Q: The target is a type II toxin-antitoxin system RelE/ParE family toxin from Flavobacteriaceae: MSNYRISIEEDAKFDIAEGYDWYSKISEKVSDSFLVQIKKTIEYLEQDPFLFQLIYKNYRQVPVKKFPFVIIYKVETQSVKIYRVFPTKMDPSSKFKILRN

The starting antibody Fv, numbered sequentially along each chain, is: VH: EVQLLESGGGLVQPGGSLRLSCAASGFTVSTYVMSWVRQAPGKGLEWVSSILPGGGSTYYADSVKGRFTISRDNSKNTLYLQMNSLRAEDTAVYYCARDVYRYPFDRNGDVVWGQGTTVTVSS VL: QAVLTQPASLSASPGASASLTCTLRSGINVGYRYIYWYQQKPGSPPQYLLRYATAGVKQQGSGVPSRFSGSKDASANAGILLISGLQSEDEADYYCMINYNSAWVFGGGTKLTVL

Here is the predicted structure of the unmutated complex.
């Protein structure tokens, strides 16, 4: 079975670091769990990136288990490009602004 | 322009009480994580308490738990620190600070500090 | 053992560079964690300088000169504040901070003396 290559964009790395820093305001257990769930979600995308629906132009989103976050990505030839890691309670107008190209 | 201005410090006897205020302008206090940090004379910075946005959770340093209460009044855009059962070791300059976070992934830039208000606990 | 350790003092000449370290306790990985940096001059409140997680994930405080920058030394489990082109007004106390278990945890501070 062929795995997709994962490319994590700088904005997605920023989002992950922000989320980690935020959850550290609750506890280290929660912030570490956030990273684990991000990693597990990305591992699913390596194996089957088409499982989740298109949302806008060629962007897809996948929920992160246990956390109110989604990963925004695109699928290219044999690769998955992770664009953002957003809170699911983001204001819709702000979400559309960020996703416009 | 974002500004924070503390008040309510003073001289108080051990066992006494004070309420510190932090008046905010240029932003809405209830939408940010807000913190109190103190600095004893000649010493470093010590975090005291934080309050999360909305009706959010409060957190306290072990040294002040049960004696201090952080709160805010959204109608006055003001953060408070109620300090009870004061001890000599609570003597410090008290700063309020705005965290960078309103919500996860909100990129608001700077941590902002107030000017400080001095609390002296002495008999 | 302190969560963050900073050297108490550091001296450097005008025009040179200073590297201020902030070492995390064993068991707390510097990793992708933001390290916050503050400057404090005598009689004044702290001033926010910057925060640094990775080379691509960082934020410079408003009005903070580009000669202030952050980095990390993963092998030493440390954050670093680099001040290049030292000026006399850079003489101050410098504090690092992390978010840890619902607290803002500060280092003990480094007093930087410029000559």
């Amino acid at each position: 079975m062929s795995n997709y290559r994962i490319s994590i964009e700088e904005d997605a790395k920023f989002d992950i670091a922000e989320g980690y820093d935020w959850y550290s305001k609750i506890s280290e257990k929660v912030s570490d769990s956030f990273l684990v769930q991000i990693k597990k979600t990305i591992e699913y995308l390596e194996q089957d990136p088409f499982l989740f629906q298109l949302i806008y132009k060629n962007y897809r989103q996948v929920p992160v288990k246990k956390f109110p976050f989604v990963i925004i990505y695109k699928v290219e030839t044999q690769s998955v490009k992770i664009y953002r890691v957003f809170p699911t309670k983001m204001d819709p107008s702000s979400k559309f602004k960020i996703l416009r190209n | 322009e974002v500004q924070l201005l503390e008040s309510g410090g003073g001289l108080v006897q051990p066992g006494g009480s004070l309420r510190l205020s932090c008046a905010a302008s240029g932003f809405t206090v209830s939408t940010y994580v807000m913190s109190w940090v103190r600095q004893a004379p000649g010493k470093g910075l010590e975090w005291v308490s934080s309050i999360l946005p909305g009706g959010g959770s409060t957190y306290y340093a072990d040294s002040v738990k049960g004696r201090f209460t952080i709160s805010r009044d959204n109608s006055k855009n003001t953060l408070y620190l109620q300090m009870n059962s004061l001890r000599a070791e609570d003597t410090a300059v008290y700063y309020c600070a705005r965290d960078v976070y309103r919500y996860p992934f909100d990129r608001n830039g700077d941590v902002v500090w107030g000017q400080g208000t001095t609390v002296t606990v002495s008999s | 053992q302190a969560v963050l350790t900073q050297p108490a003092s550091l001296s450097a000449s005008p025009g040179a560079s200073a590297s201020l370290t902030c070492t995390l306790r064993s068991g707390i990985n510097v990793g992708y964690r933001y390290i916050y940096w503050y400057q404090q001059k005598p009689g004044s409140p702290p001033q926010y300088l910057l925060r640094y997680a990775t080379a691509g994930v960082k934020q410079q405080g408003s009005g903070v000169p580009s000669r202030f920058s952050g980095s990390k030394d993963a092998s030493a489990n440390a954050g670093i504040l680099l001040i290049s082109g030292l000026q006399s007004e850079d003489e101050a106390d410098y504090y690092c901070m992390i978010n840890y278990n619902s607290a803002w945890v500060f280092g003990g501070g480094t007093k930087l003396t410029v000559l």

Where do they meet?

A: Mainly along a target helix bearing acidic Glu18 and Asp21, aromatic Phe14 and Trp22, and basic Lys25. All structures and binding outcomes here are computed rather than measured.

Q: Does the design with VH P104I and F105L bind more tightly or more loosely than the start?

A: Far more loosely, by prediction. In CDR-H3, Pro104 originally rests against target Trp22, and Phe105 against target Glu18, Phe69 and Pro87. The variant has no reliable pose. Losing proline may loosen the loop, but neither replacement is isolated. The start remains the parent, the best design so far.

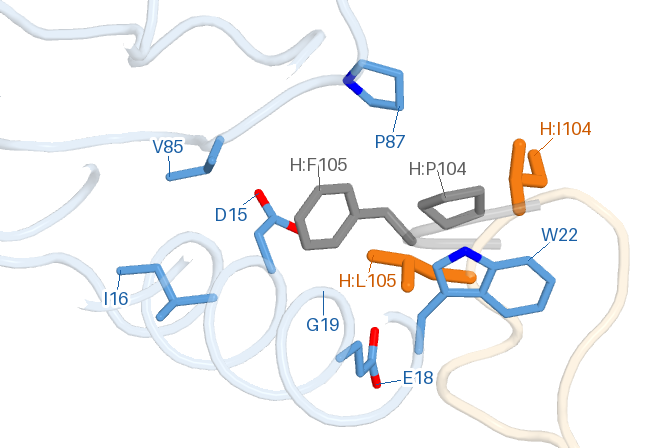
VH F105L and P104I near target Glu18, Trp22 and Pro87, with old side chains gray, new ones orange and target residues blue. Only one of the repeated predictions is pictured each time, with dashes for its possible hydrogen bonds; a bond that most other predictions lack is treated as absent in the text.

Q: What's the binding outcome of VH R107L?

A: A predicted reduction. This CDR-H3 arginine lies against target Phe14 and pairs with Asp15, though close to the target's like-charged Arg84. Leucine cannot form that salt bridge, but the variant's placement is too uncertain to establish a cause.

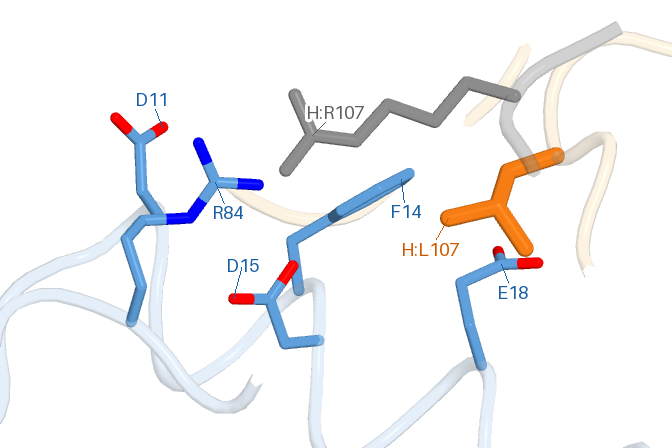
VH R107L near target Phe14, Asp15 and Arg84.

Q: Do VH Y101N and VL N101V do anything to binding?

A: Yes, they are predicted to weaken it greatly. VH Tyr101 in CDR-H3 hydrogen-bonds to target Glu18 and Asp21 and covers Trp22 and Lys25. VL Asn101 in CDR-L3 bonds to the target backbone at Ser24 and Glu28. No dependable pose emerges; losing the central ring is a plausible cause, though valine may contribute.

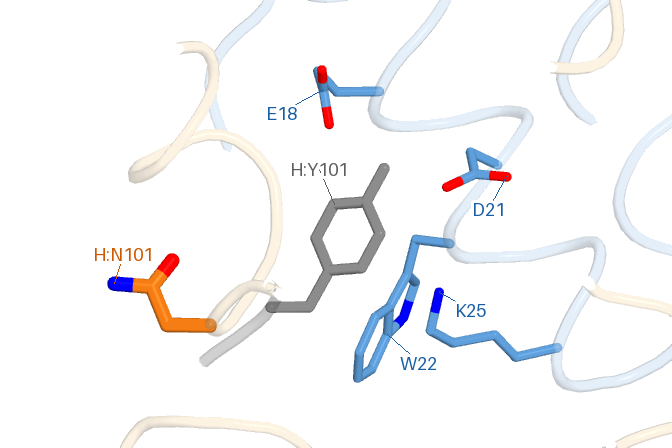
VH Y101N near target Glu18, Asp21, Trp22 and Lys25.

Q: Are VH F105G and VL N101D harmful or helpful to the complex?

A: Helpful in the model, and this design becomes the parent. Glycine gives up most of the phenylalanine's packing, while VL Asp101 keeps the asparagine's contacts and adds a bond from its backbone to target Glu28. VH Tyr103 now reaches target Met90, and VH Arg107 pairs with target Asp11. Glycine may let CDR-H3 resettle, but the credit cannot be divided.

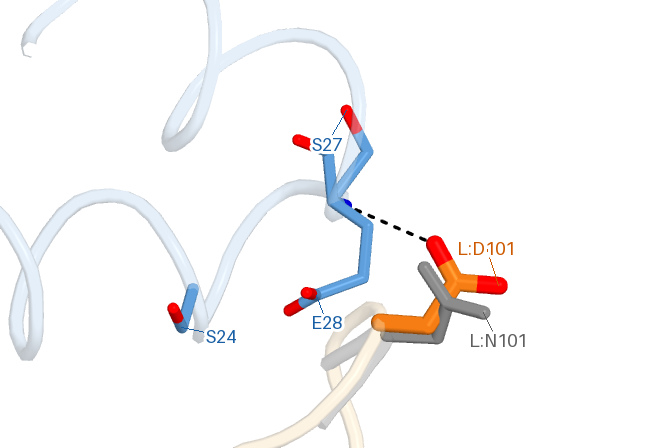
VL N101D near target Ser24, Ser27 and Glu28.

Q: With VH P104L and VL N99Q, is binding tighter or looser than the parent's?

A: Looser, as computed. Leucine touches target Trp22 and Phe69 just as proline does. In CDR-L3, Asn99 hydrogen-bonds to target Asp21 and Lys25, whereas the longer glutamine loses the Asp21 bond. VH Arg107 also loses its salt bridge to target Asp15, so the cost may extend beyond the replaced positions.

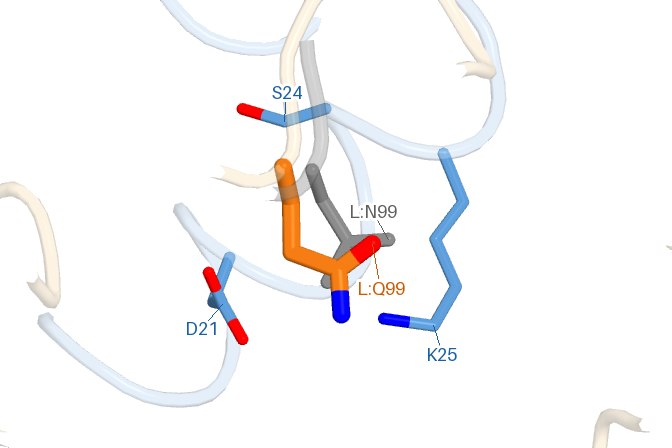
VL N99Q near target Asp21, Ser24 and Lys25.

Q: What comes of VL Y34K with VL N99L?

A: A large reduction in predicted binding. Tyr34 in CDR-L1 lies across target Ala17, Glu18 and Asp21, hydrogen-bonding to Glu18. The variant cannot be placed with confidence, but lysine lacks that flat ring, and leucine cannot reproduce the asparagine's bonds to target Asp21 and Lys25. Either loss could matter.

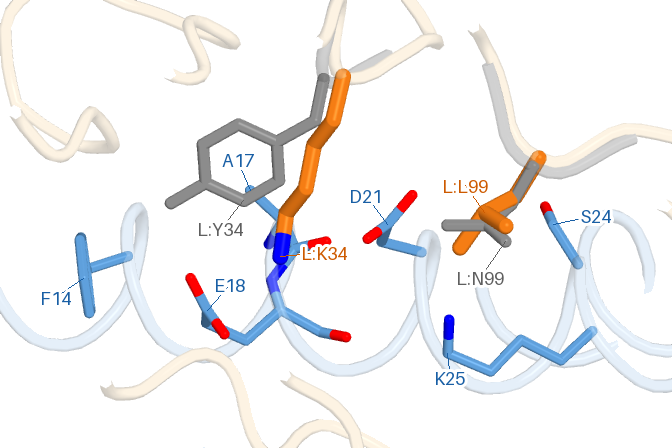
VL Y34K and N99L, laid onto the earlier design's pose, near target Glu18, Asp21 and Lys25.

Q: Do VH Y103R and VL W104Q affect binding at all?

A: Yes, they strengthen it in the prediction, and both carry forward. In CDR-H3, the tyrosine's packing against target Met90 gives way to an arginine that only grazes Trp22 and Met90. Position 104 in CDR-L3 hardly meets target Lys25 with either side chain. VH Arg107 gains contact with target Glu18 and loses a bond to the Asp11 backbone. These contacts do not readily explain the gain.

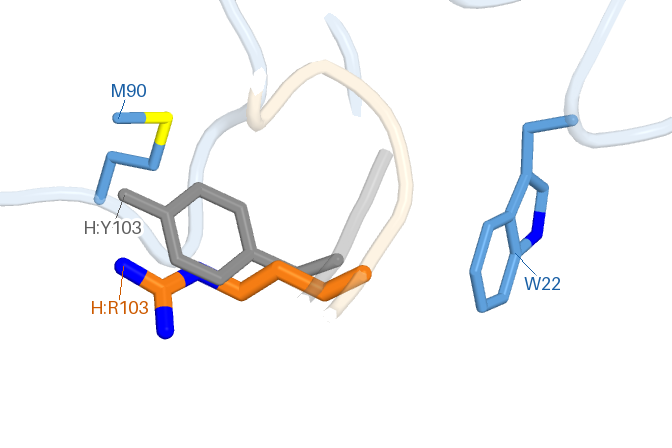
VH Y103R near target Trp22 and Met90.

Q: Is VL T54F harmful or helpful?

A: Helpful to modelled binding, so it joins the parent. Threonine at this CDR-L2 position makes no lasting contact, while phenylalanine lies against target Lys13, Phe14 and Ala17. A lysine's carbon chain, a ring and a methyl group offer a nonpolar patch, and covering it probably supplies the benefit. VL Tyr32 also gains target Lys13 and Ile16, and VL Arg51 pairs with target Asp21, although VL Val57 leaves Lys13.

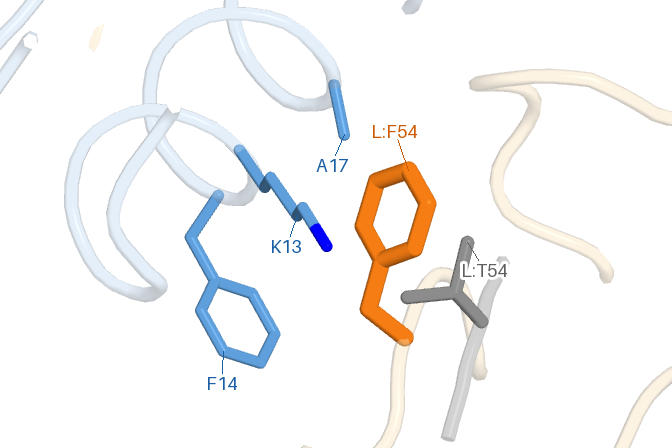
VL T54F near target Lys13, Phe14 and Ala17.

Q: Does the design with VH D106S and VL D101N hold the target more tightly or more loosely?

A: Much more loosely, the model predicts, and the pose shifts. Back as asparagine, VL 101 keeps only its backbone's bond to target Glu28, losing its other contacts there and at Ser24. VH 106 in CDR-H3 has no stable target contact before or after, so any effect from it is presumably indirect.

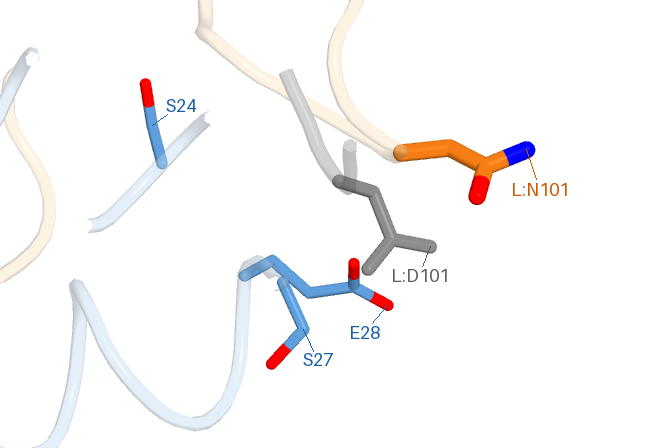
VL D101N near target Ser24, Ser27 and Glu28.

Q: What's the outcome of VH R107Y?

A: No meaningful shift in predicted binding, so the parent stays. Here Arg107 simply leans on target Glu18, without its earlier salt bridges, and tyrosine does likewise. The positive charge appears dispensable in this parent.

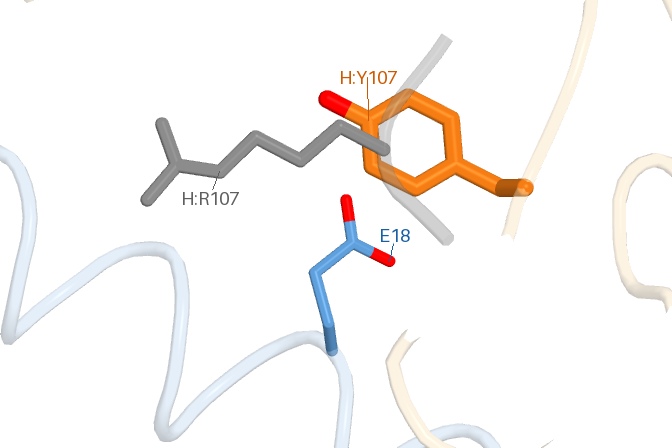
VH R107Y near target Glu18, with the old binder laid onto the new pose.

Q: Do VH V33I and VL Y32F change binding?

A: Yes, they are expected to weaken it. Isoleucine in CDR-H1 retains valine's contacts with target Trp22 and Lys25. Without its hydroxyl, the CDR-L1 ring moves from target Lys13 and Ile16 to Tyr20. VL Arg51 loses target Asp21 and VL Phe54 loses target Ala17, suggesting a poorer fit that either replacement could cause.

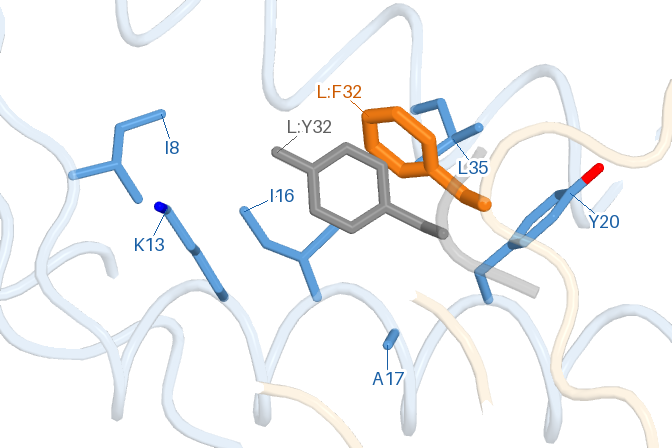
VL Y32F near target Lys13, Ile16 and Tyr20.

Q: Do VL N99Q and D101E harm or help the complex?

A: They harm it greatly, by prediction. Each lengthens a CDR-L3 side chain by a methylene group. Gln99 again lacks the hydrogen bond to target Asp21, and Glu101 loses the backbone pairing with target Ser24. The salt bridge from VL Arg51 to target Asp21 also goes. Reach seems to matter here even when the chemical groups are preserved.

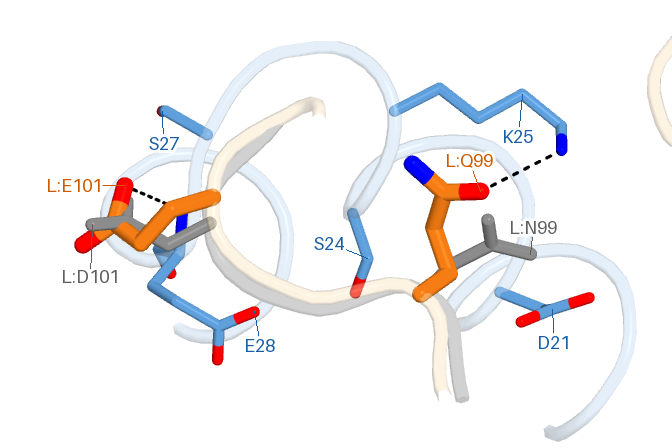
VL N99Q and D101E near target Asp21, Ser24, Lys25 and Glu28.

Q: Is binding tighter or looser with VH P53V and VL F54W?

A: Looser in the model. Pro53 in CDR-H2 touches target Trp22, and valine lets that contact go. Tryptophan at VL 54 keeps target Lys13 but loses Phe14 and Ala17, so the larger ring may fit the patch less well. Both positions lose packing, and their effects cannot be separated.

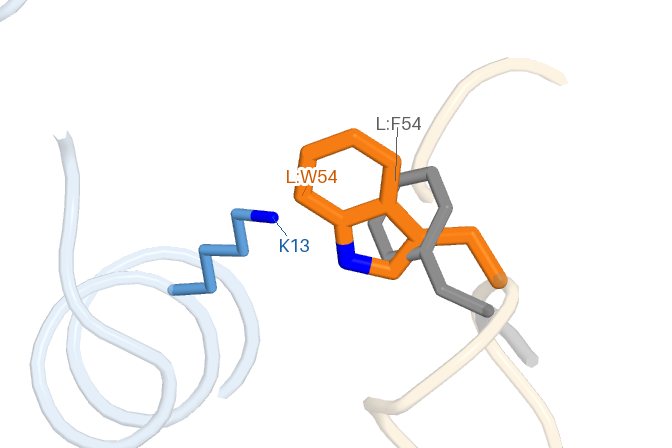
VL F54W near target Lys13, with the old binder laid onto the new pose.

Q: What results from VH D106N with VL N99H?

A: A large drop in computed binding. Neither residue at VH 106 holds a steady contact with the target. His99 sits against target Asp21, Ser24 and Lys25 but hydrogen-bonds only to Lys25, and VL Arg51 loses its pairing with Asp21. The bulkier ring may disturb the polar network around that aspartate.

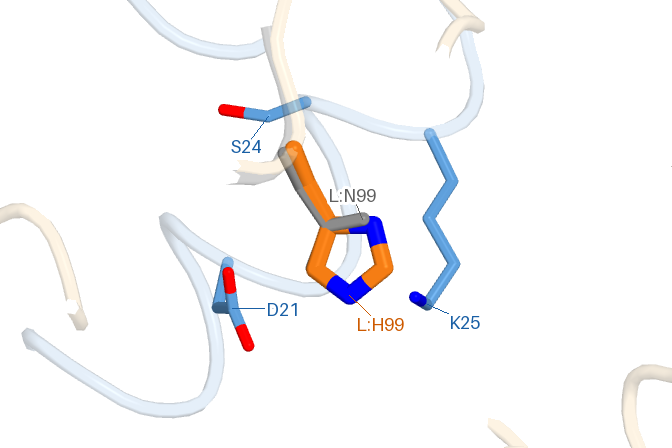
VL N99H near target Asp21, Ser24 and Lys25.

Q: Does VH D106N alone do anything?

A: Yes, it weakens predicted binding. Asparagine just brushes target Glu18, where aspartate has no regular contact, while VL Tyr34 loses its bond to Glu18 and VL Tyr32 leaves target Lys13 and Ile16. Asp106 may help organize the binder's loops. The loss is smaller than with VL N99H included, suggesting that histidine adds its own cost.

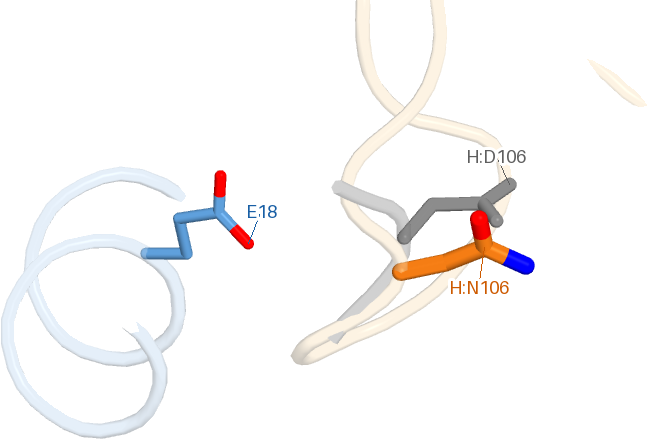
VH D106N near target Glu18.

Q: Are VL Y34R and N99S harmful or helpful?

A: Neither; the prediction is roughly neutral, and the parent is kept. Arg34 trades tyrosine's hydrogen bond to target Glu18 for a salt bridge and also bonds to the backbone of target Phe14. The small Ser99 preserves the hydrogen bonds to target Asp21 and Lys25. Both seem to fill the old roles, though a gain from one could mask a loss from the other.

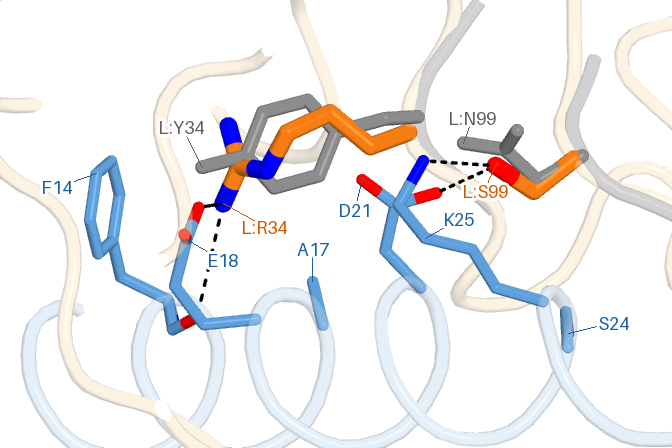
VL Y34R and N99S near target Phe14, Glu18, Asp21 and Lys25.

Q: Does VH V33I by itself make binding tighter or looser?

A: Looser, as modelled. Isoleucine still meets target Trp22 and Lys25, but VH Arg107 loses target Glu18 and VL Tyr32 loses target Lys13 and Ile16. The added bulk may nudge the helix out of position. The earlier loss with VL Y32F therefore need not come from the missing hydroxyl.

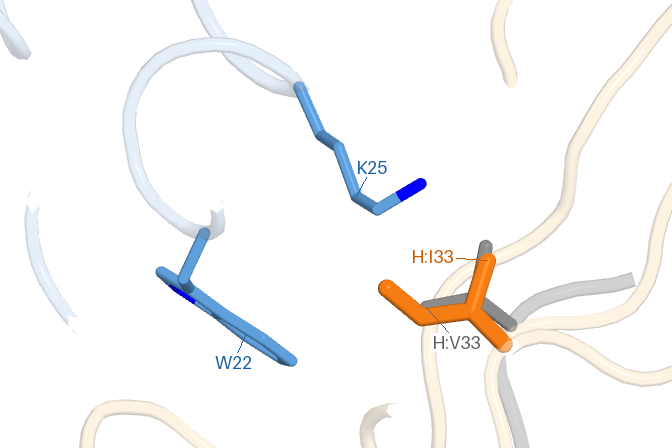
VH V33I near target Trp22 and Lys25.

Q: What's the binding outcome of VL N99R?

A: A large predicted reduction. Arginine forms a salt bridge with target Asp21, but puts positive charge beside target Lys25, to which asparagine hydrogen-bonds. VH Tyr101 also loses contact with Lys25, and VL Arg33 loses its bond to target Tyr20. Repulsion and crowding probably outweigh the new pairing.

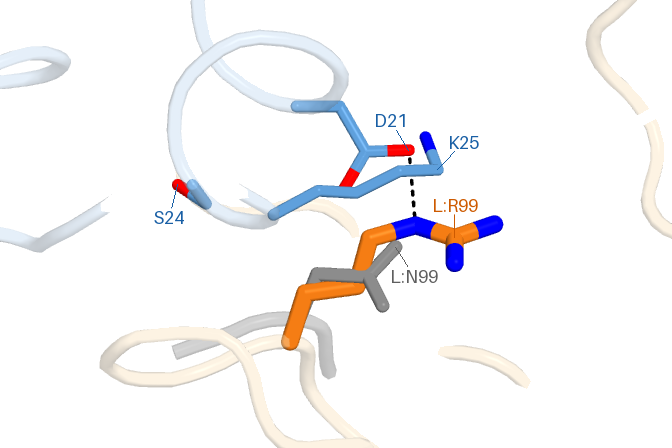
VL N99R near target Asp21, Ser24 and Lys25.

Q: Which design is best overall?

A: The one carrying VH Y103R and F105G with VL T54F, N101D and W104Q. It is predicted to bind far better than the start, with a confidently modelled interface.

Its sequence is: VH: EVQLLESGGGLVQPGGSLRLSCAASGFTVSTYVMSWVRQAPGKGLEWVSSILPGGGSTYYADSVKGRFTISRDNSKNTLYLQMNSLRAEDTAVYYCARDVYRRPGDRNGDVVWGQGTTVTVSS VL: QAVLTQPASLSASPGASASLTCTLRSGINVGYRYIYWYQQKPGSPPQYLLRYAFAGVKQQGSGVPSRFSGSKDASANAGILLISGLQSEDEADYYCMINYDSAQVFGGGTKLTVL

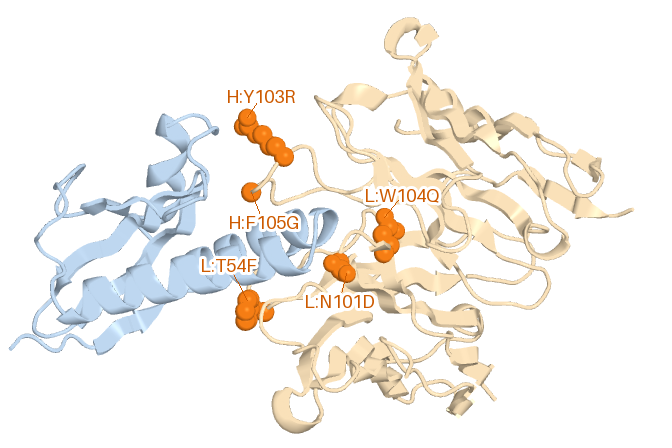
The whole final complex, with the target pale blue, the binder pale orange and side chains that differ from the start as orange spheres.

Q: What does this target want from a binder?

A: The predictions favor hydrogen-bond donors and positive charge around target Glu18 and Asp21, supplied by VH Tyr101 and VL Tyr34, Tyr36 and Arg51, with VH Asp99 answering target Lys25. VL 99 does best with a short polar side chain that bonds to both Asp21 and Lys25: asparagine, or serine alongside VL Arg34.

Around that center, they favor compact VH Val33, Pro53 and Pro104 against target Trp22, and VL Asp101 beside target Ser24 and Glu28. VL Phe54 on the patch at target Lys13, Phe14 and Ala17 is the only gain traced to a single replacement.

They disfavor bulk or positive charge at VL 99, isoleucine at VH 33, and replacing VH Asp106 despite its lack of direct contact. Leucine at VH 107 fares poorly in the starting design, though tyrosine is tolerated later. Tryptophan at VL 54 and glutamate at VL 101 also look unfavorable, but that evidence comes only from paired replacements.